The chemical problem at this site is to cover a helical surface where hydrophobic side chains lie among glutamates, a histidine and a lysine. A binder has to shield the nonpolar parts from water while leaving the charged groups either solvated or paired. The target is a ROK family protein from Staphylococcaceae, possibly a single domain of it, and the binder is a nanobody. All structures and binding effects described here are predicted by computation, and none has been measured.

Target sequence: MQYFVADFFNPNTQLSIIDGQGEIIDQQTVRIEPTQYVNQLAEYIIELSHENHLYHDDIKAIGLNITDIESINYTDSEQLKADLESKFGFSAIVDKDHDTLVKSLVE

Starting nanobody: EVQLQESGGGLVQAGGSLRLSCAASGRTDSIVAMGWFRQAPGKEREFVAEIFWRSGNIYYADSVKGRFTISRDNAKNTVYLQMNSLKPEDTAVYYCAAYVIGDTIKIYWGQGTQVTVSS

The two are predicted to dock like this:
Amino acid sequence: MQYFVADFFNPNTQLSIIDGQGEIIDQQTVRIEPTQYVNQLAEYIIELSHENHLYHDDIKAIGLNITDIESINYTDSEQLKADLESKFGFSAIVDKDHDTLVKSLVE
Amino acid sequence: EVQLQESGGGLVQAGGSLRLSCAASGRTDSIVAMGWFRQAPGKEREFVAEIFWRSGNIYYADSVKGRFTISRDNAKNTVYLQMNSLKPEDTAVYYCAAYVIGDTIKIYWGQGTQVTVSS
């Protein structure tokens, strides 16, 4: 089982695929339009996953590390989490700390 | 909704070539990638090739690298799979797939086209 982590470091997003031990399988940095953040994140995640021969059933959850959700036009982190879960069809976590986020995903 | 129509399958001798086509119709402006999967009798569907719209990047399964080429018609939502140096192991139903991002991520599948490679 693999997980996605997106670390938002405005204006860039670092996308990582991690395994159940938290080890990075692959990683890339992209720039996502704030007003289209969830849709464009989905596009990049699909491509990175397929580059690594991972498909929907291979991914358990996604984590978004973001301190300032207003920078991507959100005011409610629970709504952002819900939009991520709706978009991807699997569990999502939104948090402000990378290490906490990774622990929550893989546990 | 997206509809996918495959064509170009058939019977060919080992070492031969075939070209598959897949045309997408309907709400095609939300397609982010199209590609090909295949399924042999008694086996799970497996990835073959894919091309992404935004990046233009192309990905292949290891088993087909160097023999198969995916391409896209710039003016149409049509992808092609040129299959060269065919082996009996390539015998399968080939399915076109389109990845669409709307309210949720969705995969649309064609009906499949049979490819049979005889020795």
């Amino acid at each position: 089982m693999q997980y996605f982590v997106a670390d938002f470091f405005n204006p860039n997003t670092q996308l990582s695929i991690i395994d159940g031990q938290g080890e990075i399988i692959d990683q890339q940095t992209v720039r996502i339009e704030p007003t289209q953040y969830v849709n464009q994140l989905a596009e990049y995640i699909i491509e990175l996953s397929h580059e690594n021969h991972l498909y929907h059933d291979d991914i358990k959850a996604i984590g978004l590390n973001i301190t300032d959700i207003e920078s991507i036009n959100y005011t409610d982190s629970e709504q952002l989490k819900a939009d991520l879960e709706s978009k991807f069809g699997f569990s999502a976590i939104v948090d402000k700390d990378h290490d906490t986020l990774v622990k929550s995903l893989v546990e | 909704e997206v509809q996918l129509q495959e064509s170009g399958g058939g019977l060919v001798q080992a070492g031969g070539s075939l070209r598959l086509s897949c045309a997408a119709s309907g709400r095609t402006d939300s397609i982010v990638a199209m590609g090909w999967f295949r399924q042999a009798p008694g086996k799970e569907r497996e990835f073959v090739a894919e091309i992404f719209w935004r990046s233009g990047n192309i990905y292949y399964a290891d088993s087909v690298k160097g023999r198969f080429t995916i391409s896209r018609d710039n003016a149409k939502n049509t992808v092609y799979l040129q299959m060269n140096s065919l082996k009996p192991e390539d015998t399968a139903v080939y399915y076109c797939a389109a990845y669409v991002i709307g309210d949720t991520i969705k995969i649309y599948w064609g009906q499949g086209t049979q490819v049979t490679v005889s020795s």

Residues are numbered sequentially along each chain, with no antibody numbering scheme. Every mutation is in the nanobody, and each candidate is compared with the parent sequence, meaning the best design up to that point.

At the outset, the nanobody's CDR2 faces the target's Glu43, Ile46, Glu47, His50 and Glu51. CDR3 reaches over the target's Ala42 and Ile46 to Ser86, Lys87 and Phe88 on another helix.

The first candidate has threonine in place of Asn57, serine in place of Asp103 and glutamate in place of Ile105, and it ranks far lower than the parent sequence. The model cannot place it reliably. In the parent, Asn57 hydrogen-bonds to the target's Glu47, Asp103 only grazes the target, and Ile105 lies against the target's Ala42, Ile46 and Phe88. Burying a carboxylate in that nonpolar patch is a plausible cost, though none of the mutations is tested alone.

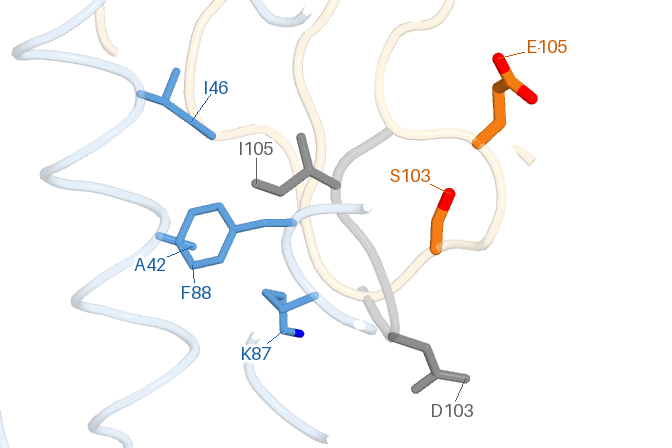
Glutamate in place of Ile105 and serine in place of Asp103, overlaid on the parent's pose near the target's Ala42, Ile46, Lys87 and Phe88, with old side chains gray, new ones orange and target residues blue. Only one of the repeated predictions is pictured each time, with dashes for its possible hydrogen bonds; the text goes by what most predictions agree on, which may be fewer bonds.

With tyrosine in place of Glu50, threonine in place of Tyr59 and glutamate in place of Asp103, the candidate ranks worse. Tyr50 still touches the target's His50 but lacks the glutamate's hydrogen bond to it. The short Thr59 keeps contact with the target's Glu51 and loses both the bond and the packing with Glu47, while position 103 stays peripheral. New packing elsewhere in the nanobody apparently does not make up for the lost polar pairings.

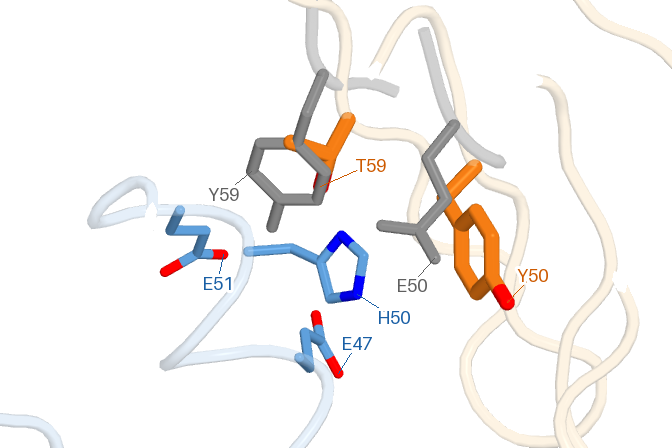
Threonine in place of Tyr59 and tyrosine in place of Glu50, beside the target's Glu47, His50 and Glu51.

Isoleucine in place of Asp103, together with leucine in place of Ile105, scores below the parent sequence. Position 103 remains at the fringe. Leu105 keeps the backbone hydrogen bond to the target's Lys87 and the contact with Ile46, but no longer meets Ala42 or Phe88. Leucine branches one carbon farther out than isoleucine, so this patch may be sensitive to shape as well as hydrophobicity.

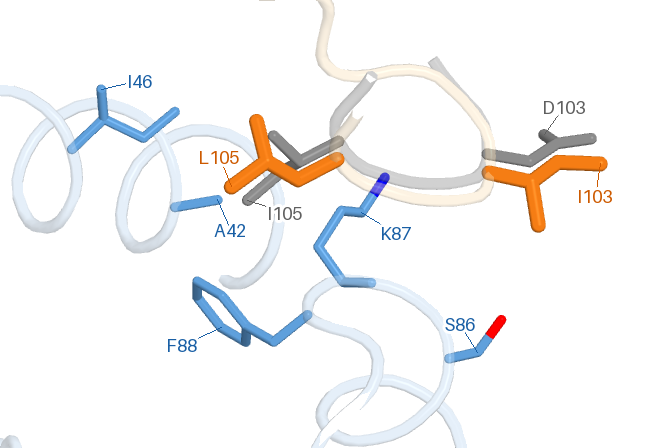
Leucine in place of Ile105 and isoleucine in place of Asp103, with the target's Ala42, Ile46, Ser86, Lys87 and Phe88.

A candidate with tryptophan in place of Tyr99, threonine in place of Gly102 and threonine in place of Lys106 ranks higher and becomes the parent sequence. Among the target's residues, Tyr99 packs only on His50, whereas the larger indole also covers Ile46. Thr102 keeps the backbone bond that glycine makes to the target's Lys87, and position 106 has no persistent contact in either form. The added nonpolar coverage is the most visible explanation, but the threonines may contribute.

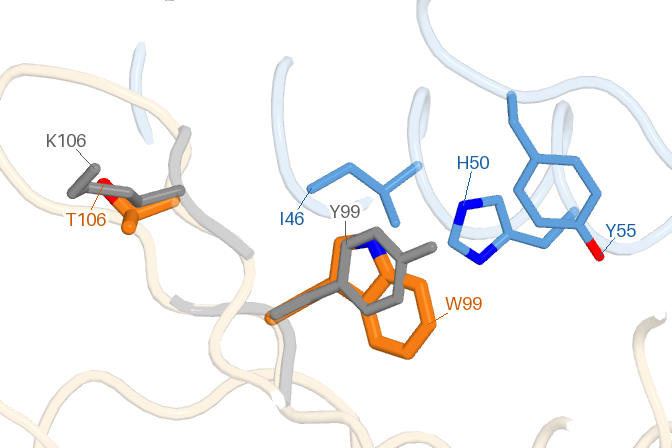
Tryptophan in place of Tyr99 and threonine in place of Lys106, shown with the target's Ile46, His50 and Tyr55.

Valine in place of Phe52 and tyrosine in place of Asp103 make a candidate that is much less likely to bind, by the model. No dependable pose emerges. The parent's Phe52 spans the target's Ile46, Glu47 and His50, and valine is probably too short to fill that space. Asp103 has little contact to lose, although the tyrosine could carry a cost of its own.

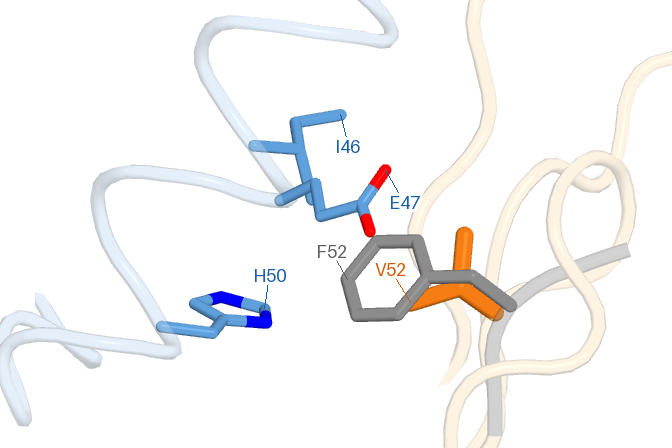
Valine in place of Phe52, next to the target's Ile46, Glu47 and His50.

Next come alanine in place of Val32, glutamate in place of Ser55 and methionine in place of Trp99, which together rank far worse. The pose is too uncertain to read. In the parent, Val32 in CDR1 rests on the target's Glu43, Ser55 hydrogen-bonds to Glu47, and Trp99 covers Ile46 and His50. The mutations shrink two packing groups and put a negative charge where it could repel the target's Glu47, and any of these might matter.

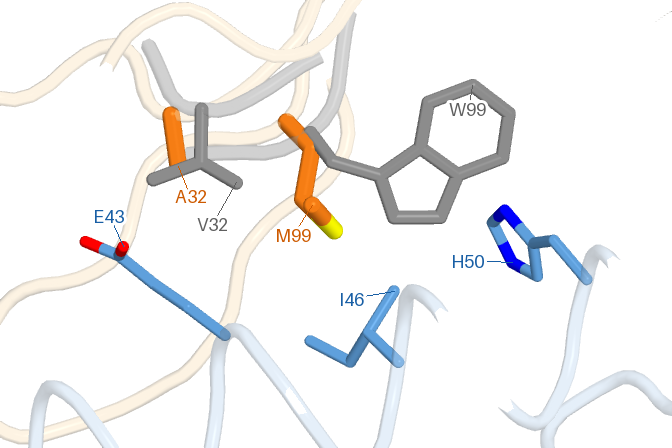
Methionine in place of Trp99 and alanine in place of Val32, with the target's Glu43, Ile46 and His50.

Serine in place of Ala33, as a single mutation, scores above the parent sequence and is carried forward. Neither side chain at this CDR1 position makes steady contact with the target, but the nanobody's Trp99 now also reaches the target's Tyr55. The effect therefore seems indirect, perhaps through a small shift in how the loops sit.

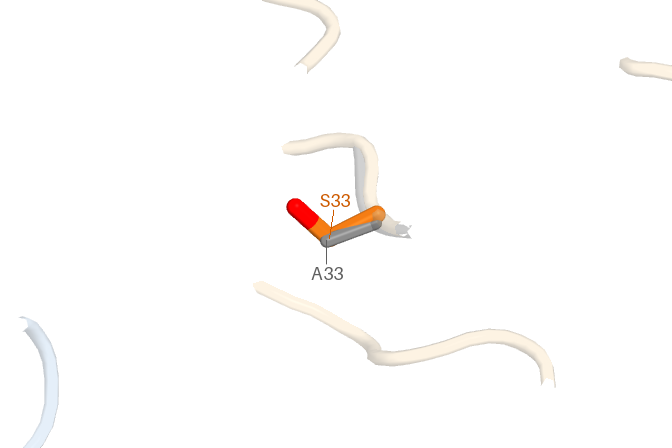
Serine in place of Ala33, with no target residue near enough to draw.

Putting alanine in place of Ser33, tyrosine in place of Trp99 and glycine in place of Thr102 gives a candidate that ranks lower. These reversions leave the backbone bond from position 102 to the target's Lys87 intact, and position 33 still has no steady contact. Tyr99, however, touches only the target's His50, giving up Ile46 and Tyr55. This fits a benefit from the larger ring, without separating it from that of Ser33 or Thr102.

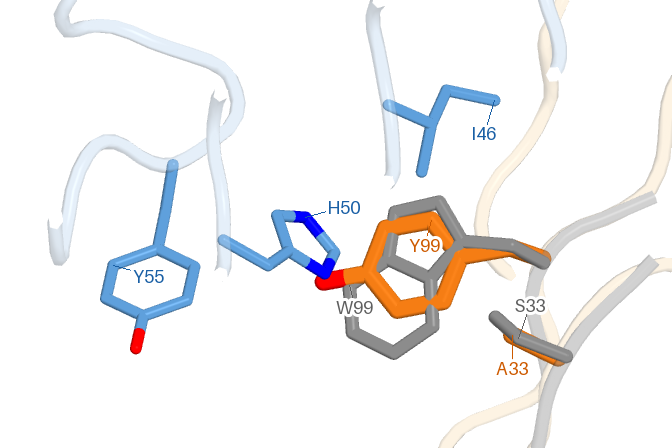
Tyrosine in place of Trp99 and alanine in place of Ser33, shown with the target's Ile46, His50 and Tyr55.

With arginine in place of Ser55, the nanobody is less likely to bind, by the model. The serine's hydrogen bond to the target's Glu47 becomes a salt bridge, and the arginine also lies against the target's Tyr44. The nanobody's Asn57 gains packing on Glu47, but Trp99 loses the target's Tyr55. An exposed salt bridge may repay too little for restraining a long side chain and disturbing the fit elsewhere.

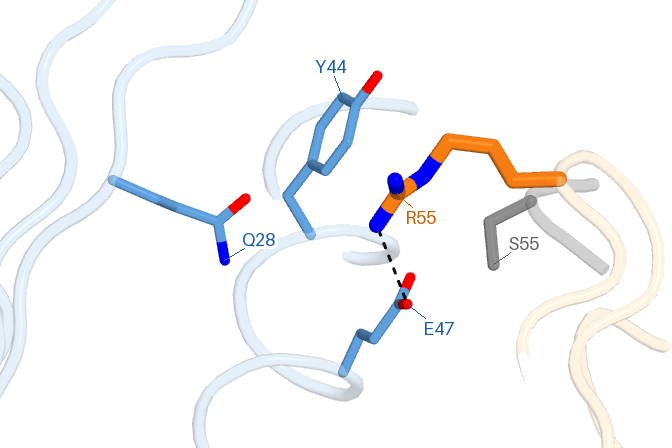
Arginine in place of Ser55, near the target's Gln28, Tyr44 and Glu47.

The candidate carrying threonine in place of Phe52 and serine in place of Thr102 scores far below the parent sequence. The model finds no convincing placement for it. Position 102 bonds to the target's Lys87 through its backbone, which serine could also do. Suspicion thus falls mainly on losing the phenyl ring from the target's Ile46, Glu47 and His50, as with valine earlier.

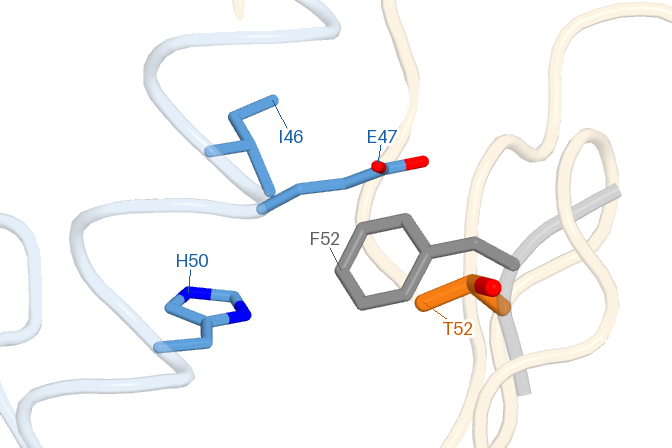
Threonine in place of Phe52, beside the target's Ile46, Glu47 and His50.

Glutamine in place of Ile101, tyrosine in place of Thr102 and tryptophan in place of Ile105 together rank far lower. Gln101 hydrogen-bonds to the target's Glu43 and the backbone of Asn39, but abandons the isoleucine's packing on Glu43 and Ile46. Trp105 keeps the target's Ile46 and Phe88 and adds Ile45 and His56. Meanwhile, positions 102 and 105 lose their bonds to the target's Lys87, and Thr104 loses its bond to Ser86. The bulkier residues seem to pull CDR3 out of alignment with that helix.

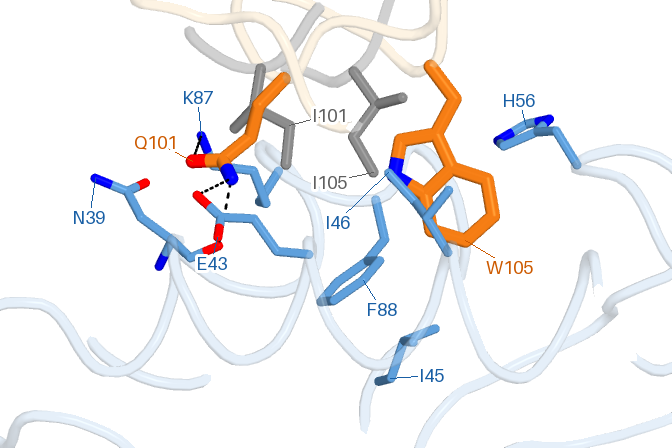
Tryptophan in place of Ile105 and glutamine in place of Ile101, among the target's Asn39, Glu43, Ile45, Ile46, His56, Lys87 and Phe88.

Lysine in place of Arg54, combined with tryptophan in place of Ile101, ranks far worse. The resulting pose cannot be trusted. Lysine retains the charge that Arg54 uses in a salt bridge with the target's Glu43. The more drastic change is the indole, which may not fit where Ile101 nestles among the target's Ala42, Glu43, Ile46 and Lys87.

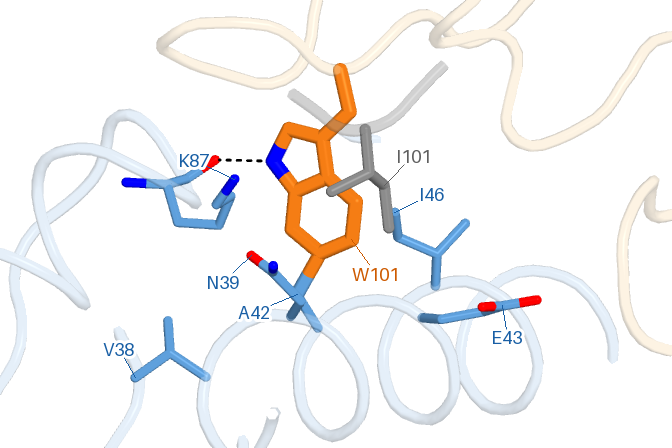
Tryptophan in place of Ile101, with the target's Val38, Asn39, Ala42, Glu43, Ile46 and Lys87.

Valine in place of Ile31 ranks about level with the parent sequence, which is retained. Neither residue at this CDR1 position engages the target consistently, so removing one carbon plausibly changes little.

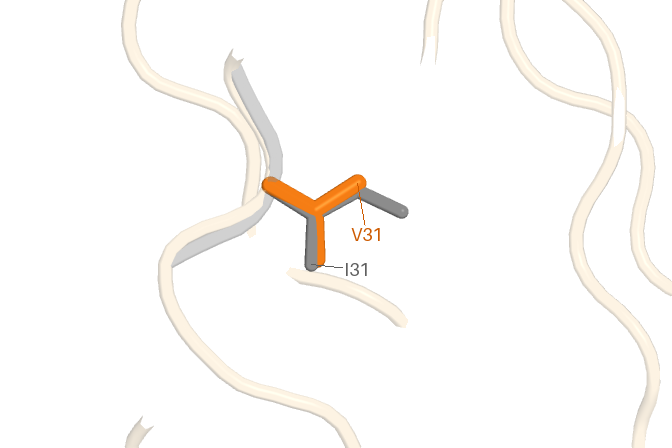
Valine in place of Ile31, with no target residue close enough to show.

A candidate with glutamate in place of Ile101 and isoleucine in place of Thr104 scores below the parent sequence. Glu101 forms a salt bridge with the target's Lys87 and touches Asn39, but it loses Ala42 and Ile46 and sits near the like charge of Glu43. Ile104 has no hydroxyl, and the threonine's hydrogen bonds to the backbone of the target's Ser86 and Lys87 disappear. One new ion pair apparently cannot offset these costs.

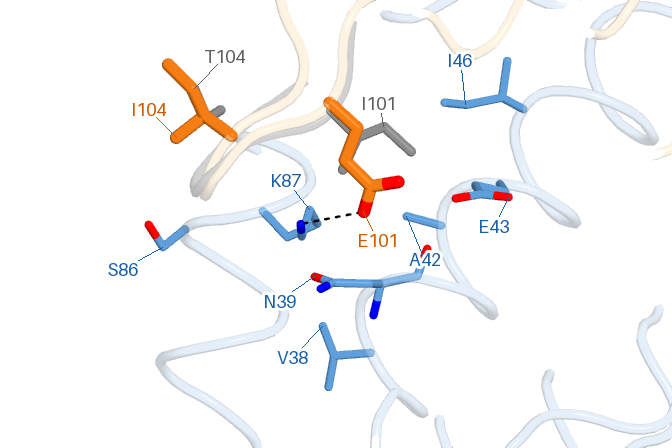
Glutamate in place of Ile101 and isoleucine in place of Thr104, near the target's Val38, Asn39, Ala42, Glu43, Ile46, Ser86 and Lys87.

With glutamine in place of Trp99, tyrosine in place of Asp103 and glutamine in place of Thr104, the nanobody is far less likely to bind, by the model. Gln99 keeps the target's Ile46 but loses His50 and Tyr55, and Tyr103 stays marginal. Gln104, although polar, fails to reproduce the bonds to the backbone of the target's Ser86 and Lys87, perhaps because it is too long. CDR3 thus seems weakened in two places.

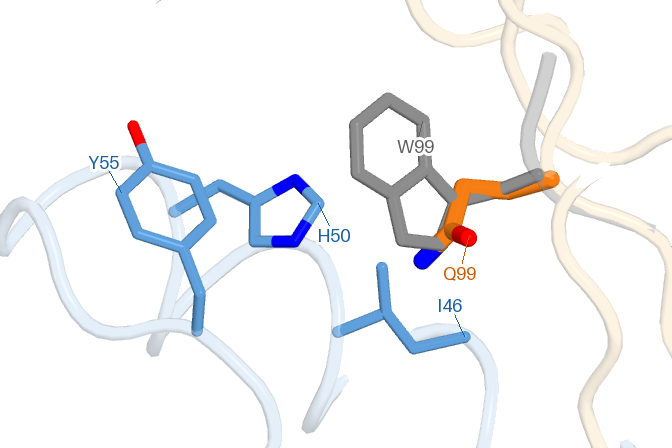
Glutamine in place of Trp99, beside the target's Ile46, His50 and Tyr55.

Phenylalanine in place of Trp53 and valine in place of Ile107 give a candidate that ranks better and takes over as the parent sequence. Neither position, in CDR2 and CDR3 respectively, has a lasting target contact before or after. The contacts do not explain this result.

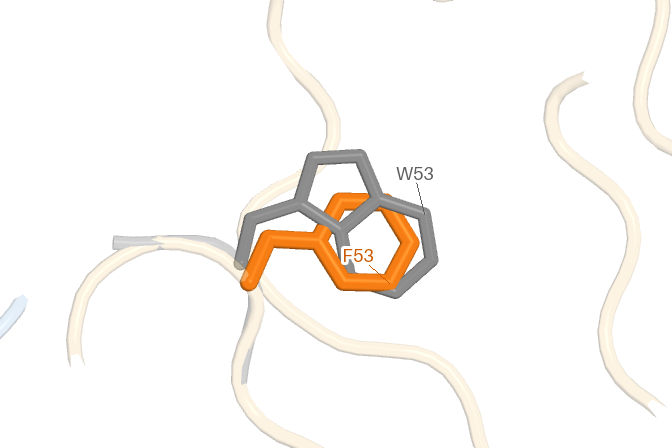
Phenylalanine in place of Trp53, with no target residue within drawing range.

Serine in place of Arg54 scores about the same as the parent sequence and is not adopted. The arginine's packing and salt bridge with the target's Glu43 give way to a hydrogen bond with the same residue. A positive charge here appears dispensable when a small polar group can take over.

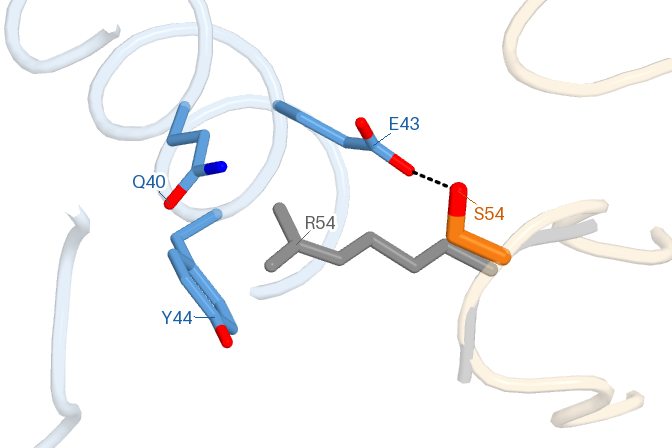
Serine in place of Arg54, near the target's Gln40, Glu43 and Tyr44.

Tryptophan in place of Phe52, leucine in place of Tyr59 and tyrosine in place of Asp103 together rank lower. Trp52 keeps the phenylalanine's contacts and adds the target's Glu43. Leu59 lies on the target's His50 and Glu51 but cannot hydrogen-bond to Glu47, while the nanobody's Asn57 gains a bond to Glu51. Tyr103 now bonds to the target's Ser86 and Lys87, yet Thr104 loses its bonds to their backbone. The displaced hydrogen bonds may be worth more than the new contacts.

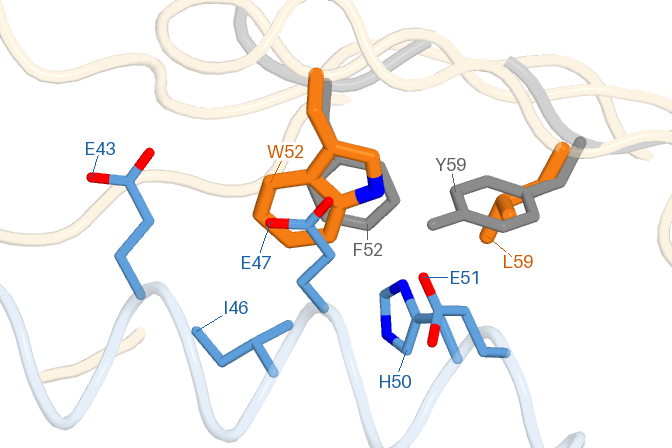
Tryptophan in place of Phe52 and leucine in place of Tyr59, with the target's Glu43, Ile46, Glu47, His50 and Glu51.

The best design overall carries Ser33, Phe53, Trp99, Thr102, Thr106 and Val107. It ranks far higher than the starting nanobody, and its interface is predicted with confidence. In that model, Trp99 rests on the target's His50 and Tyr55, and the framework residue Phe37 also touches Tyr55.

Final nanobody: EVQLQESGGGLVQAGGSLRLSCAASGRTDSIVSMGWFRQAPGKEREFVAEIFFRSGNIYYADSVKGRFTISRDNAKNTVYLQMNSLKPEDTAVYYCAAWVITDTITVYWGQGTQVTVSS

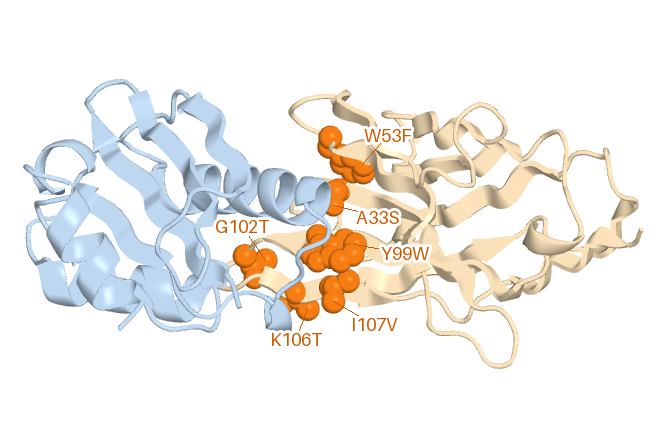
The whole final complex, with the target pale blue, the nanobody pale orange and the side chains that differ from the start as orange spheres.

For this target, the predictions favor closely fitted nonpolar groups around its Ile46 and His50. In the nanobody, that means an aromatic ring at 52, preferably phenylalanine, tryptophan at 99, and isoleucines at 101 and 105 over the patch formed by the target's Ala42, Ile46 and Phe88. Around these, they favor neutral hydrogen bonds from Ser55, Asn57 and Tyr59 to the target's Glu47, and a bond from Glu50 to its His50. CDR3 does best with Thr104 and the backbone at 102 and 105 holding the target's Ser86 and Lys87. Position 54 accepts arginine or serine, and residues without direct contact, such as Ser33, can still help.

The predictions disfavor small residues at 52, charged or bulky ones at 101 and 105, long charged ones at 55, and extra contacts gained at the expense of the CDR3 hydrogen bonds. Most of these preferences are inferred from mutations made in combination, so they are firmer as a pattern than at any single position.